# Shaping a minibinder to an NTF2 family protein

The surface covered by this binder runs along an exposed β-strand edge of the target and onto a neighbouring helix, and it mixes charged, polar and nonpolar side chains. The target is a nuclear transport factor 2 (NTF2) family protein from Micrococcaceae, possibly a single domain of it, and the binder is an 82-residue miniprotein. All structures and binding outcomes described here were computed, not measured.

Target sequence: MQHEEKSMIEELERARYRAVLHGDHEAFERLCHTELIYGHSGGNRDSRAEYTEKLRTGALSYHAISHSIERITIVGEAALVFGQMSSDLTVNGLSKSMECSFLSIWLQEFGSWKFAAYQPTPLVGAGPFP

Starting binder: MEEFEKISPEELEKILKENSEEGQEILDAYFDDDGKEYVLKLKSGNRLIEIYISKKSGFDISKVAAILRRYARRNGERRSSR

Co-folded model of the target and the binder:
């Protein structure tokens, strides 16, 4: 039923944020579709391998994450998650904070949901791009 | 001897209630020993907000209060203030 699937997607969203907060690249990678495209608020995009390597090496290190899910829409085997998030993190040794709205996409394959796409949009008052 | 000190769930919830903004209700607040993180859950308007803070960053109430204010202003910015 859709209510049960939405609850599962909410749990998976929590799991992915907590994995990156812990720096647990193996847990994060297990949640991800092989074709993951992870967008960053600065406009660059990582593959699954590129993003998990940054977690593994500490090139990305998250210190605090908040989120609020505004809507989950399930269309066939895709779940579209819309929400807002903020994070305090270190990027290559430099401290940063960000506040974004986001779209995340989960795809159902072989009876499980996999994290397949993420794209944030900085909110008004967030730090500018250089 | 133990060098680590963590805020009890009861004290954490009390601190969060004292720093919450209008339209916010603290639902849960605890330290997760397995993940070494503070977990905070609140309702702000109609939104469920979840906040995770790693132990290595340390609990800093002024940072948490700033996060709570940001979500409260996002709800309030849909209304003109007079």
């Amino acid at each position: 039923m859709q209510h049960e699937e939405k609850s599962m997607i909410e749990e998976l969203e929590r799991a992915r944020y907590r994995a990156v907060l812990h720096g647990d690249h193996e847990a994060f990678e297990r949640l991800c579709h092989t074709e993951l495209i992870y967008g960053h608020s600065g406009g660059n995009r990582d593959s699954r391998a590129e993003y998990t390597e940054k977690l593994r090496t500490g090139a990305l290190s998250y210190h605090a994450i908040s989120h609020s899910i505004e809507r989950i829409t399930i269309v066939g085997e895709a779940a579209l998650v819309f929400g807002q998030m903020s994070s305090d993190l270190t990027v290559n040794g430099l401290s940063k904070s960000m506040e974004c709205s986001f779209l995340s996409i989960w795809l159902q394959e072989f009876g499980s949901w996999k994290f397949a796409a993420y794209q944030p949009t900085p909110l008004v008052g967030a730090g500018p791009f250089p | 001897m133990e060098e680590f000190e963590k805020i009890s769930p009861e004290e954490l919830e009390k601190i969060l209630k004292e720093n919450s903004e209008e339209g916010q209700e603290i639902l849960d607040a605890y330290f997760d020993d397995d993940g070494k993180e503070y977990v905070l859950k609140l309702k702000s308007g109609n939104r469920l907000i979840e906040i995770y803070i790693s132990k290595k960053s340390g609990f800093d109430i002024s940072k948490v209060a700033a996060i709570l204010r940001r979500y409260a202003r996002r709800n309030g910015e849909r209304r003109s203030s007079r």

In the starting model, the binder's third strand paired with the target strand from H63 to S68. Its second strand faced the target helix carrying R18 and H22, and its second helix lay against the target's sheet. Every mutation was made in the binder, on the best design so far.

## 1. E37F and Y52Q

The first variant changed E to F at position 37 and Y to Q at position 52. E37 had formed a salt bridge with target R18 and touched L21 and H22, while Y52 lay against R18 and paired its backbone with target I65. By the model's reckoning, this was a far weaker binder than the starting design. No reliable pose emerged. An acid and an aromatic ring had left R18 together, so their effects could not be separated.

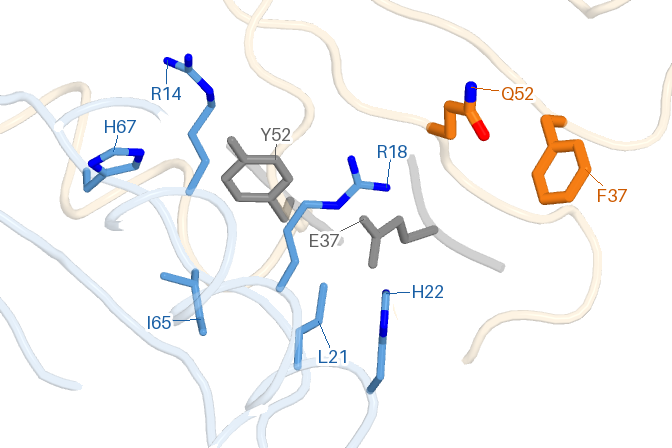
E37F and Y52Q overlaid on the earlier pose near target R18, L21 and H22, with old side chains gray, new ones orange and target residues blue. These views use one predicted model apiece and draw its polar contacts as dashes; the discussion ignores those that don't recur across predictions.

## 2. E50P and K56R

Next came E to P at position 50 and K to R at position 56. E50 had made a salt bridge with target R14 and a backbone hydrogen bond with H67; K56 had no lasting contact. The variant was predicted to perform far worse than the starting design, and could not be placed with confidence. Proline has neither a charge nor a backbone NH, which makes it the likelier culprit.

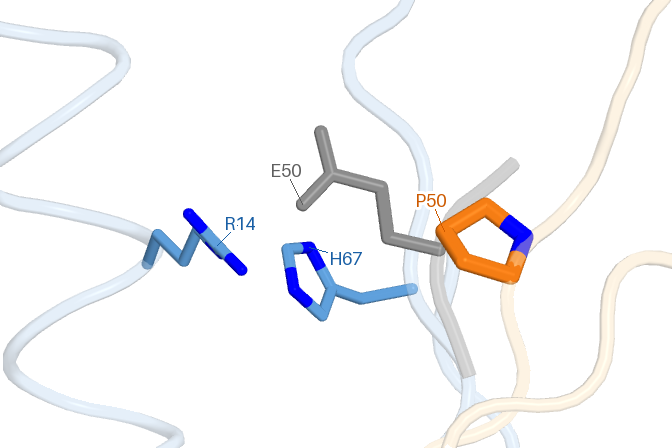
E50P beside target R14 and H67.

## 3. G35E and R74Q

This variant combined G to E at position 35 with R to Q at position 74. G35, in a loop, had only grazed target H22, and R74 had formed a salt bridge with target E99. Predicted binding was higher, and both mutations were carried forward. E35 now rested against H22 and hydrogen-bonded to it, and Q74 bonded to target Q84. Elsewhere, binder K63 gained a salt bridge with target D88, and binder Y71 settled against target S68. The gain may have come from either mutation or both.

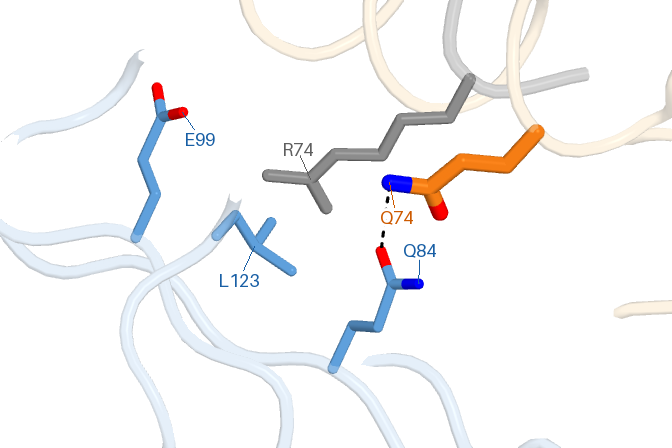
R74Q among target Q84, E99 and L123.

## 4. Y52E

The mutation Y to E at position 52 replaced a ring that now lay against target Y17 and R18. The computed verdict was greatly reduced binding, with no dependable pose. An acid might seem a natural partner for nearby R18, but it probably could not replace the broad surface that tyrosine presents to the helix.

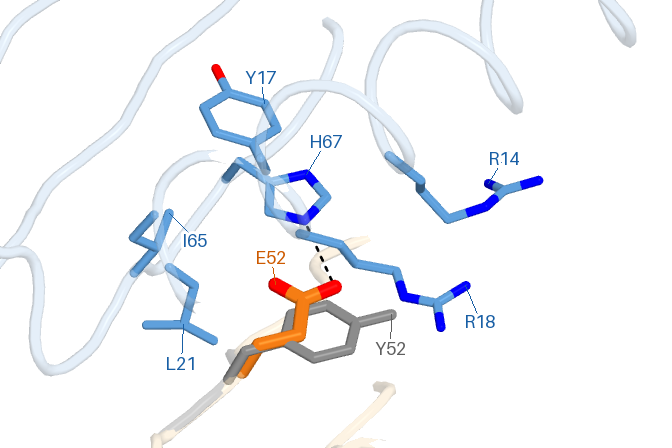
Y52E near target Y17, R18 and L21.

## 5. E37L and Y52E

Here Y to E at position 52 was paired with E to L at position 37. The old residues had both touched target R18, with Y52 also contacting Y17 and E37 bonding to H22. The modelled interface was far worse than that of the best design so far. L37 lay against R18 and L21, while E52 kept the backbone pairing with target I65 and hydrogen-bonded to H67. Neither formed a salt bridge with R18, so moving the acid apparently did not preserve its role.

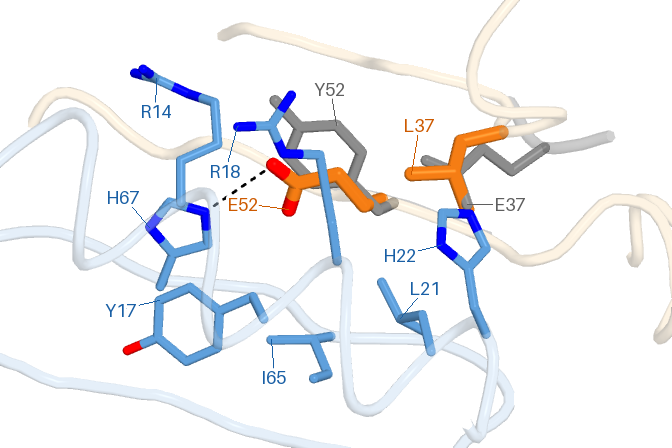
E37L and Y52E facing target Y17, R18, L21 and H22.

## 6. S54N and S57K

This variant changed S to N at position 54 and S to K at position 57. Both serines had touched target H63, and S54 had bonded to its backbone through both main chain and side chain. From what the model said, the pair likely diminished binding. N54 kept the strand pairing and reached target L21, and K57 still lay against H63. The serine's side-chain hydrogen bond was gone, however, which may account for some of the loss.

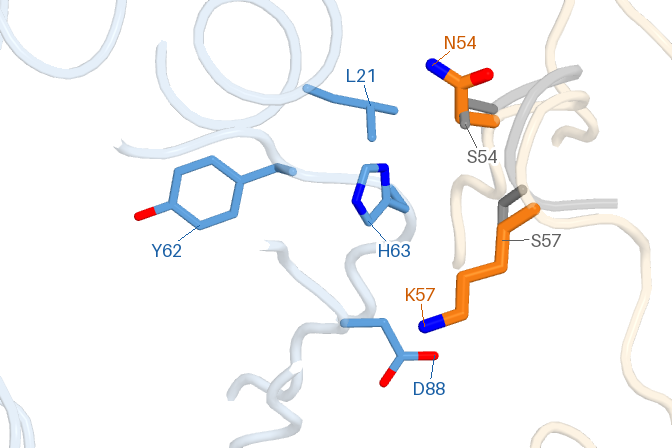
S54N and S57K near target L21, Y62 and H63.

## 7. E37V

A single mutation, V for E at position 37, replaced the side chain that linked target R18 and H22. The model rated the variant a far weaker binder than the best design so far. V37 only brushed target L21, and binder E35 no longer rested on H22, although it gained a backbone hydrogen bond there. Valine presumably lacked both the reach and the charge for this site.

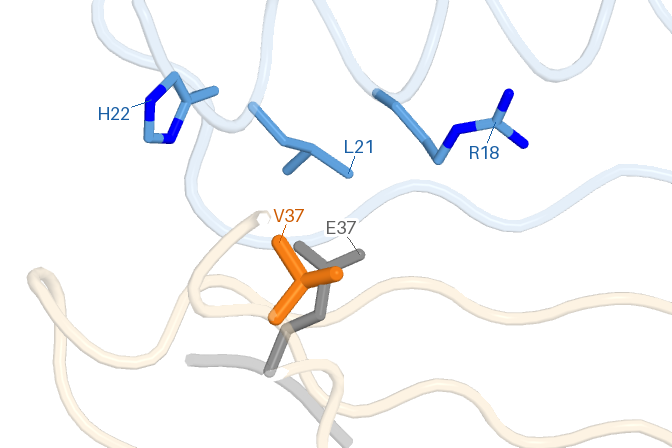
E37V opposite target R18, L21 and H22.

## 8. E50D

The mutation E to D at position 50 shortened an acid that had formed a salt bridge with target R14 and a hydrogen bond with Y17. The variant was expected to perform worse than the best design so far. D50 retained the salt bridge and the backbone pairing with target H67, and it lay against that histidine, but the bond to Y17 was lost. Glutamate's extra methylene seems to let it serve R14 and Y17 together.

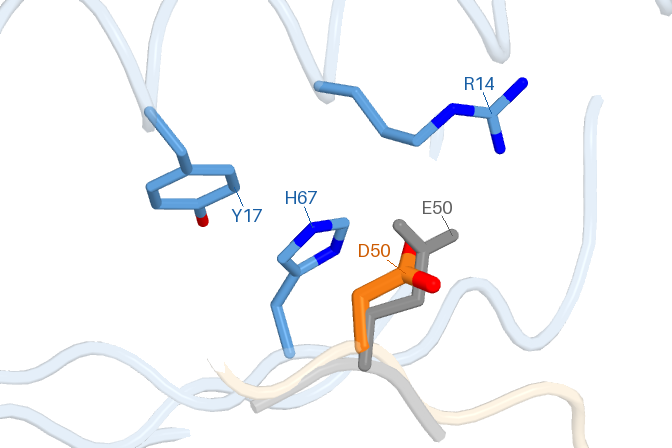
E50D with target R14, Y17 and H67.

## 9. Y71M

On the binder's second helix, Y to M at position 71 replaced a ring that rested on target S68 and Q84. Computed binding was far lower, and the model found no convincing pose. A flexible methionine may be a poor substitute for a flat, rigid ring against this sheet, and it also lacks the hydroxyl.

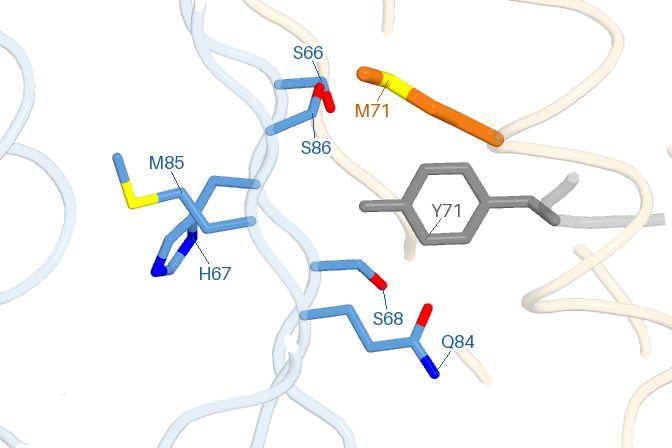
Y71M overlaid on the earlier pose near target S66, S68, Q84 and S86.

## 10. R47F and S57H

This variant changed R to F at position 47 and S to H at position 57. R47 had lain against target E70, and S57 against target H63. The predicted verdict was essentially unchanged binding, and neither mutation was kept. F47 and H57 preserved those contacts, and H57 added a hydrogen bond to H63, while binder S54 lost its side-chain bond there. Both positions may be tolerant, or small gains and losses may have cancelled.

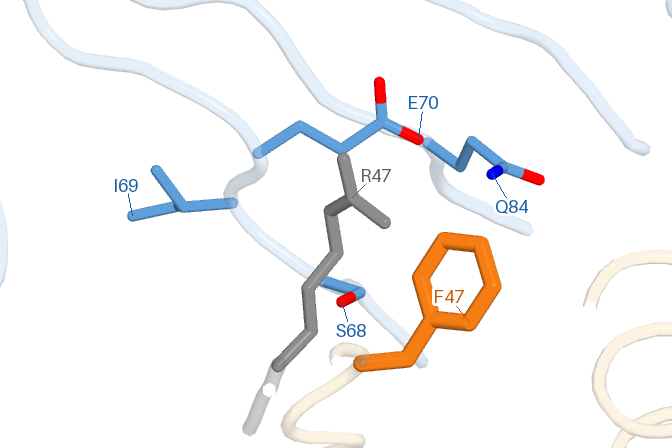
R47F near target S68, E70 and Q84.

## 11. E37H

The mutation E to H at position 37 put an imidazole in place of the acid that engaged target R18 and H22. The predicted interface was far poorer than that of the best design so far. H37 still hydrogen-bonded to H22 and touched R18 and L21, but the salt bridge was gone, as was another between binder D32 and R18. Together with the valine result, this suggested that negative charge matters here more than simply filling the space.

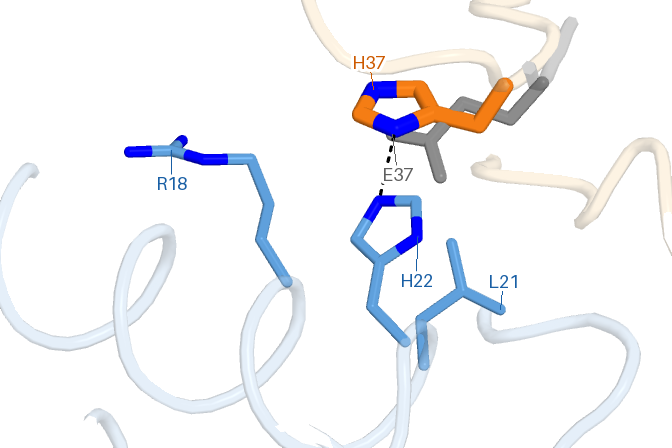
E37H beside target R18, L21 and H22.

## 12. E50T

With E to T at position 50, a short, neutral side chain replaced the partner of target R14 and Y17. The model indicated that this greatly weakened binding, and it gave no trustworthy pose. Threonine generally suits a β-strand, so the missing charge and reach were the more plausible cause. Aspartate, which kept the charge, had cost less.

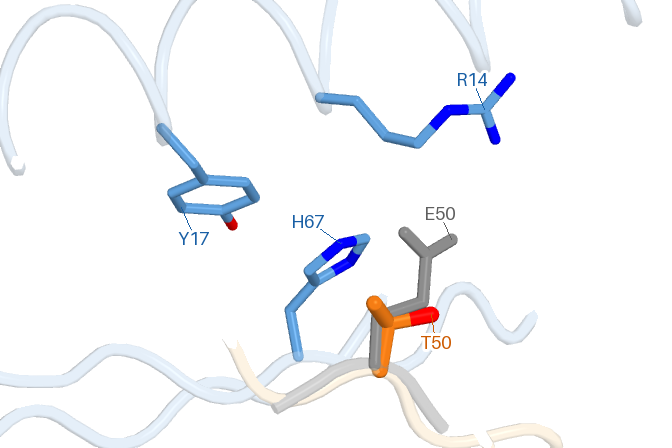
E50T facing target R14, Y17 and H67.

## 13. Y52L

The mutation Y to L at position 52 exchanged the ring on target Y17 and R18 for an aliphatic side chain. By the model's estimate, this made a much weaker binder than the best design so far. L52 kept the backbone pairing with target I65 but reached neither helix residue, and binder L48 lost its backbone bond to target S68. Hydrophobicity alone was apparently insufficient; the size and flat shape of the ring probably mattered.

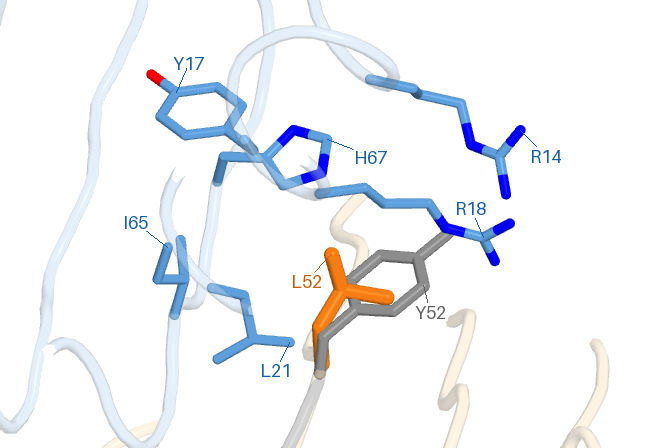
L replacing Y52 near target Y17, R18 and I65.

## 14. G58I

In the loop after the binder's third strand, G to I at position 58 added a side chain where there had been no steady target contact. The variant was predicted to perform better than the best design so far, and it was carried forward. I58 lay against target H63 and the pose shifted. Binder R47 and I49 gained contacts with target S68, and S57 hydrogen-bonded to H63, while the D32 salt bridge and the L48 backbone bond were lost. Binder K41 also moved clear of the like-charged target R14. The benefit probably reflected this reseating as well as the new nonpolar contact.

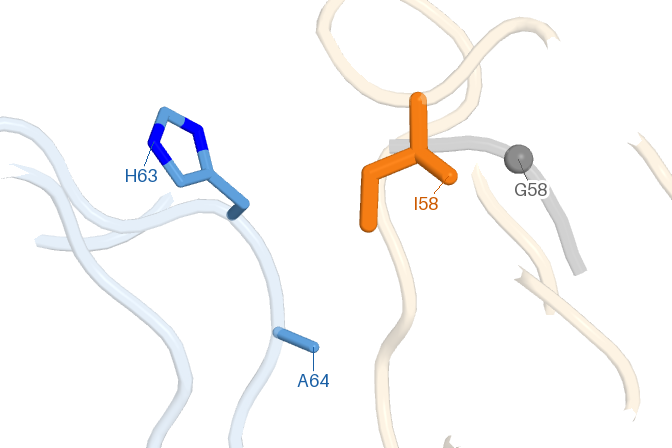
G58I next to target H63 and A64.

## 15. Y71F and R78A

This variant combined Y to F at position 71 with R to A at position 78. In the shifted pose, Y71 covered target A64 to S66, S86 and S87, and hydrogen-bonded to A64 and D88. R78 lay against target Q84 and L123 and formed a salt bridge with E99. Modelled binding was lower. F71 kept the ring's packing without the hydrogen bonds, and A78 scarcely reached Q84. Either loss could explain the decline, which occurred even though binder D32 regained its salt bridge with target R18.

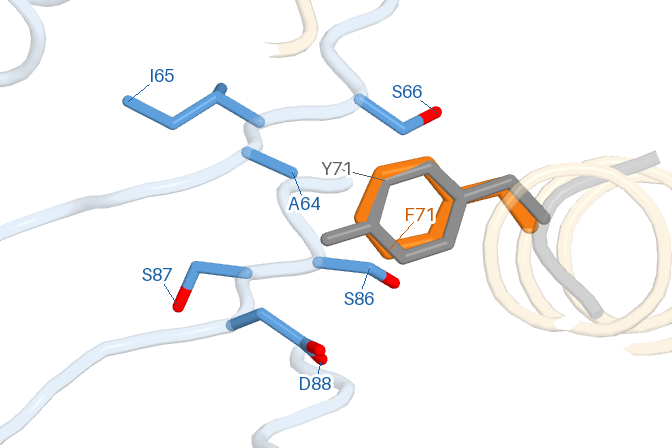
Y71F over target A64, S66, S86 and D88.

## 16. S54R and S57P

Here the mutations were S to R at position 54 and S to P at position 57, both at residues that touched and hydrogen-bonded to target H63. The model's verdict was sharply reduced binding. R54 kept the strand pairing and extended to target L21, but P57 made no lasting contact, and binder I58 came away from H63. Proline may have reshaped the loop, although the bulky arginine could also have contributed.

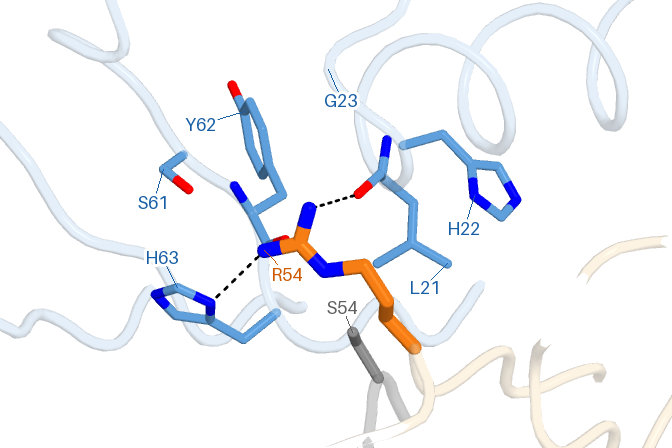
S54R near target L21, H22 and H63.

## 17. D34K

The mutation D to K at position 34 reversed the charge of a loop residue with no regular target contact. The computed interface was about equal to that of the best design so far, and the mutation was not kept. K34 also stayed clear of the target, which probably explains why its charge mattered so little.

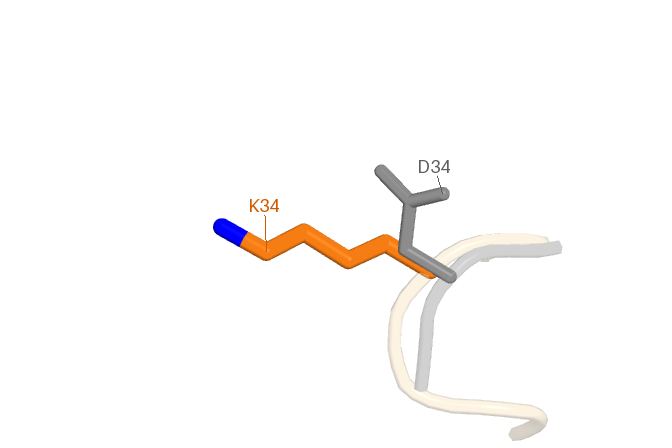
D34K, with no target residue close enough to be drawn.

## 18. E50P and R70E

This variant changed E to P at position 50 and R to E at position 70. E50 had engaged target R14, Y17 and H67, and R70 now formed a salt bridge with target D88. According to the model, the pair severely diminished binding, leaving no reliable pose. Proline probably disrupted the strand pairing, and E70 may have repelled D88, but neither mutation was tested alone.

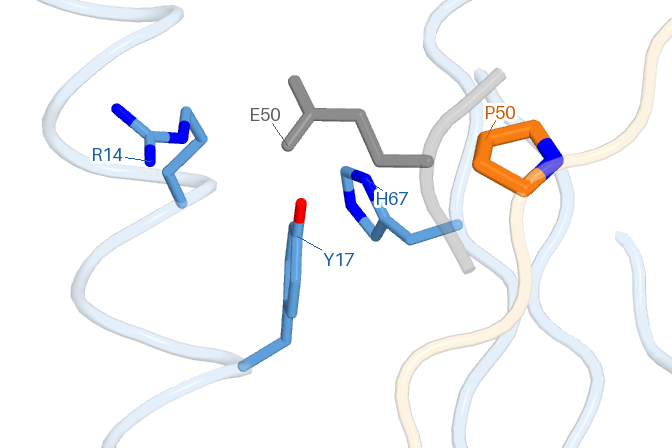
E50P against target R14, Y17 and H67.

## What this target wants from a binder

The best design overall was variant 14, carrying G35E, R74Q and G58I. It had a confidently modelled interface and was predicted to bind far better than the starting design.

Final binder: MEEFEKISPEELEKILKENSEEGQEILDAYFDDDEKEYVLKLKSGNRLIEIYISKKSIFDISKVAAILRRYARQNGERRSSR

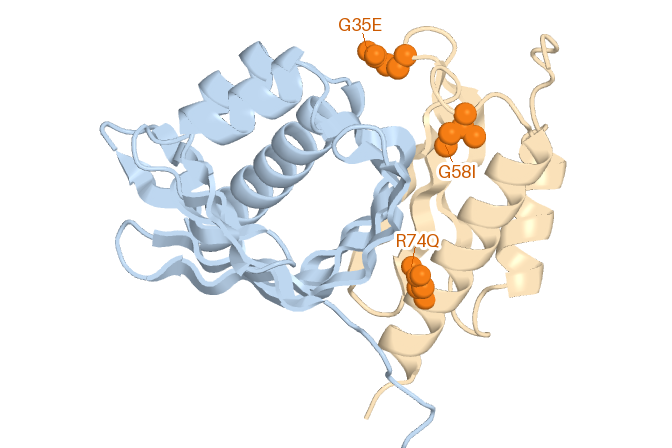
The final complex, with the target pale blue, the binder pale orange and side chains that differ from the start as orange spheres.

The predictions favor a binder strand paired with target H63, I65 and H67, flanked by side chains that engage the target helix. Binder position 50 prefers glutamate, long enough to reach both R14 and Y17. Position 37 also prefers glutamate, linking R18 and H22, and position 52 favors tyrosine against Y17, R18 and L21. On the binder's second helix, Y71 anchors the contact with the sheet, while R70 and R78 meet the target acids D88 and E99, though the arginines were never changed alone.

The gains came at the margins, from isoleucine at position 58 against target H63 and from E35 and Q74 as a pair. Position 34 tolerated a charge reversal, and positions 47 and 57 accepted rings in combination. The predictions argue against neutralizing binder E37 or E50, shortening E50, or replacing Y52 or Y71 with nonaromatic residues. With less certainty, they also disfavor proline at position 50 or 57 and side chains larger than serine at position 54.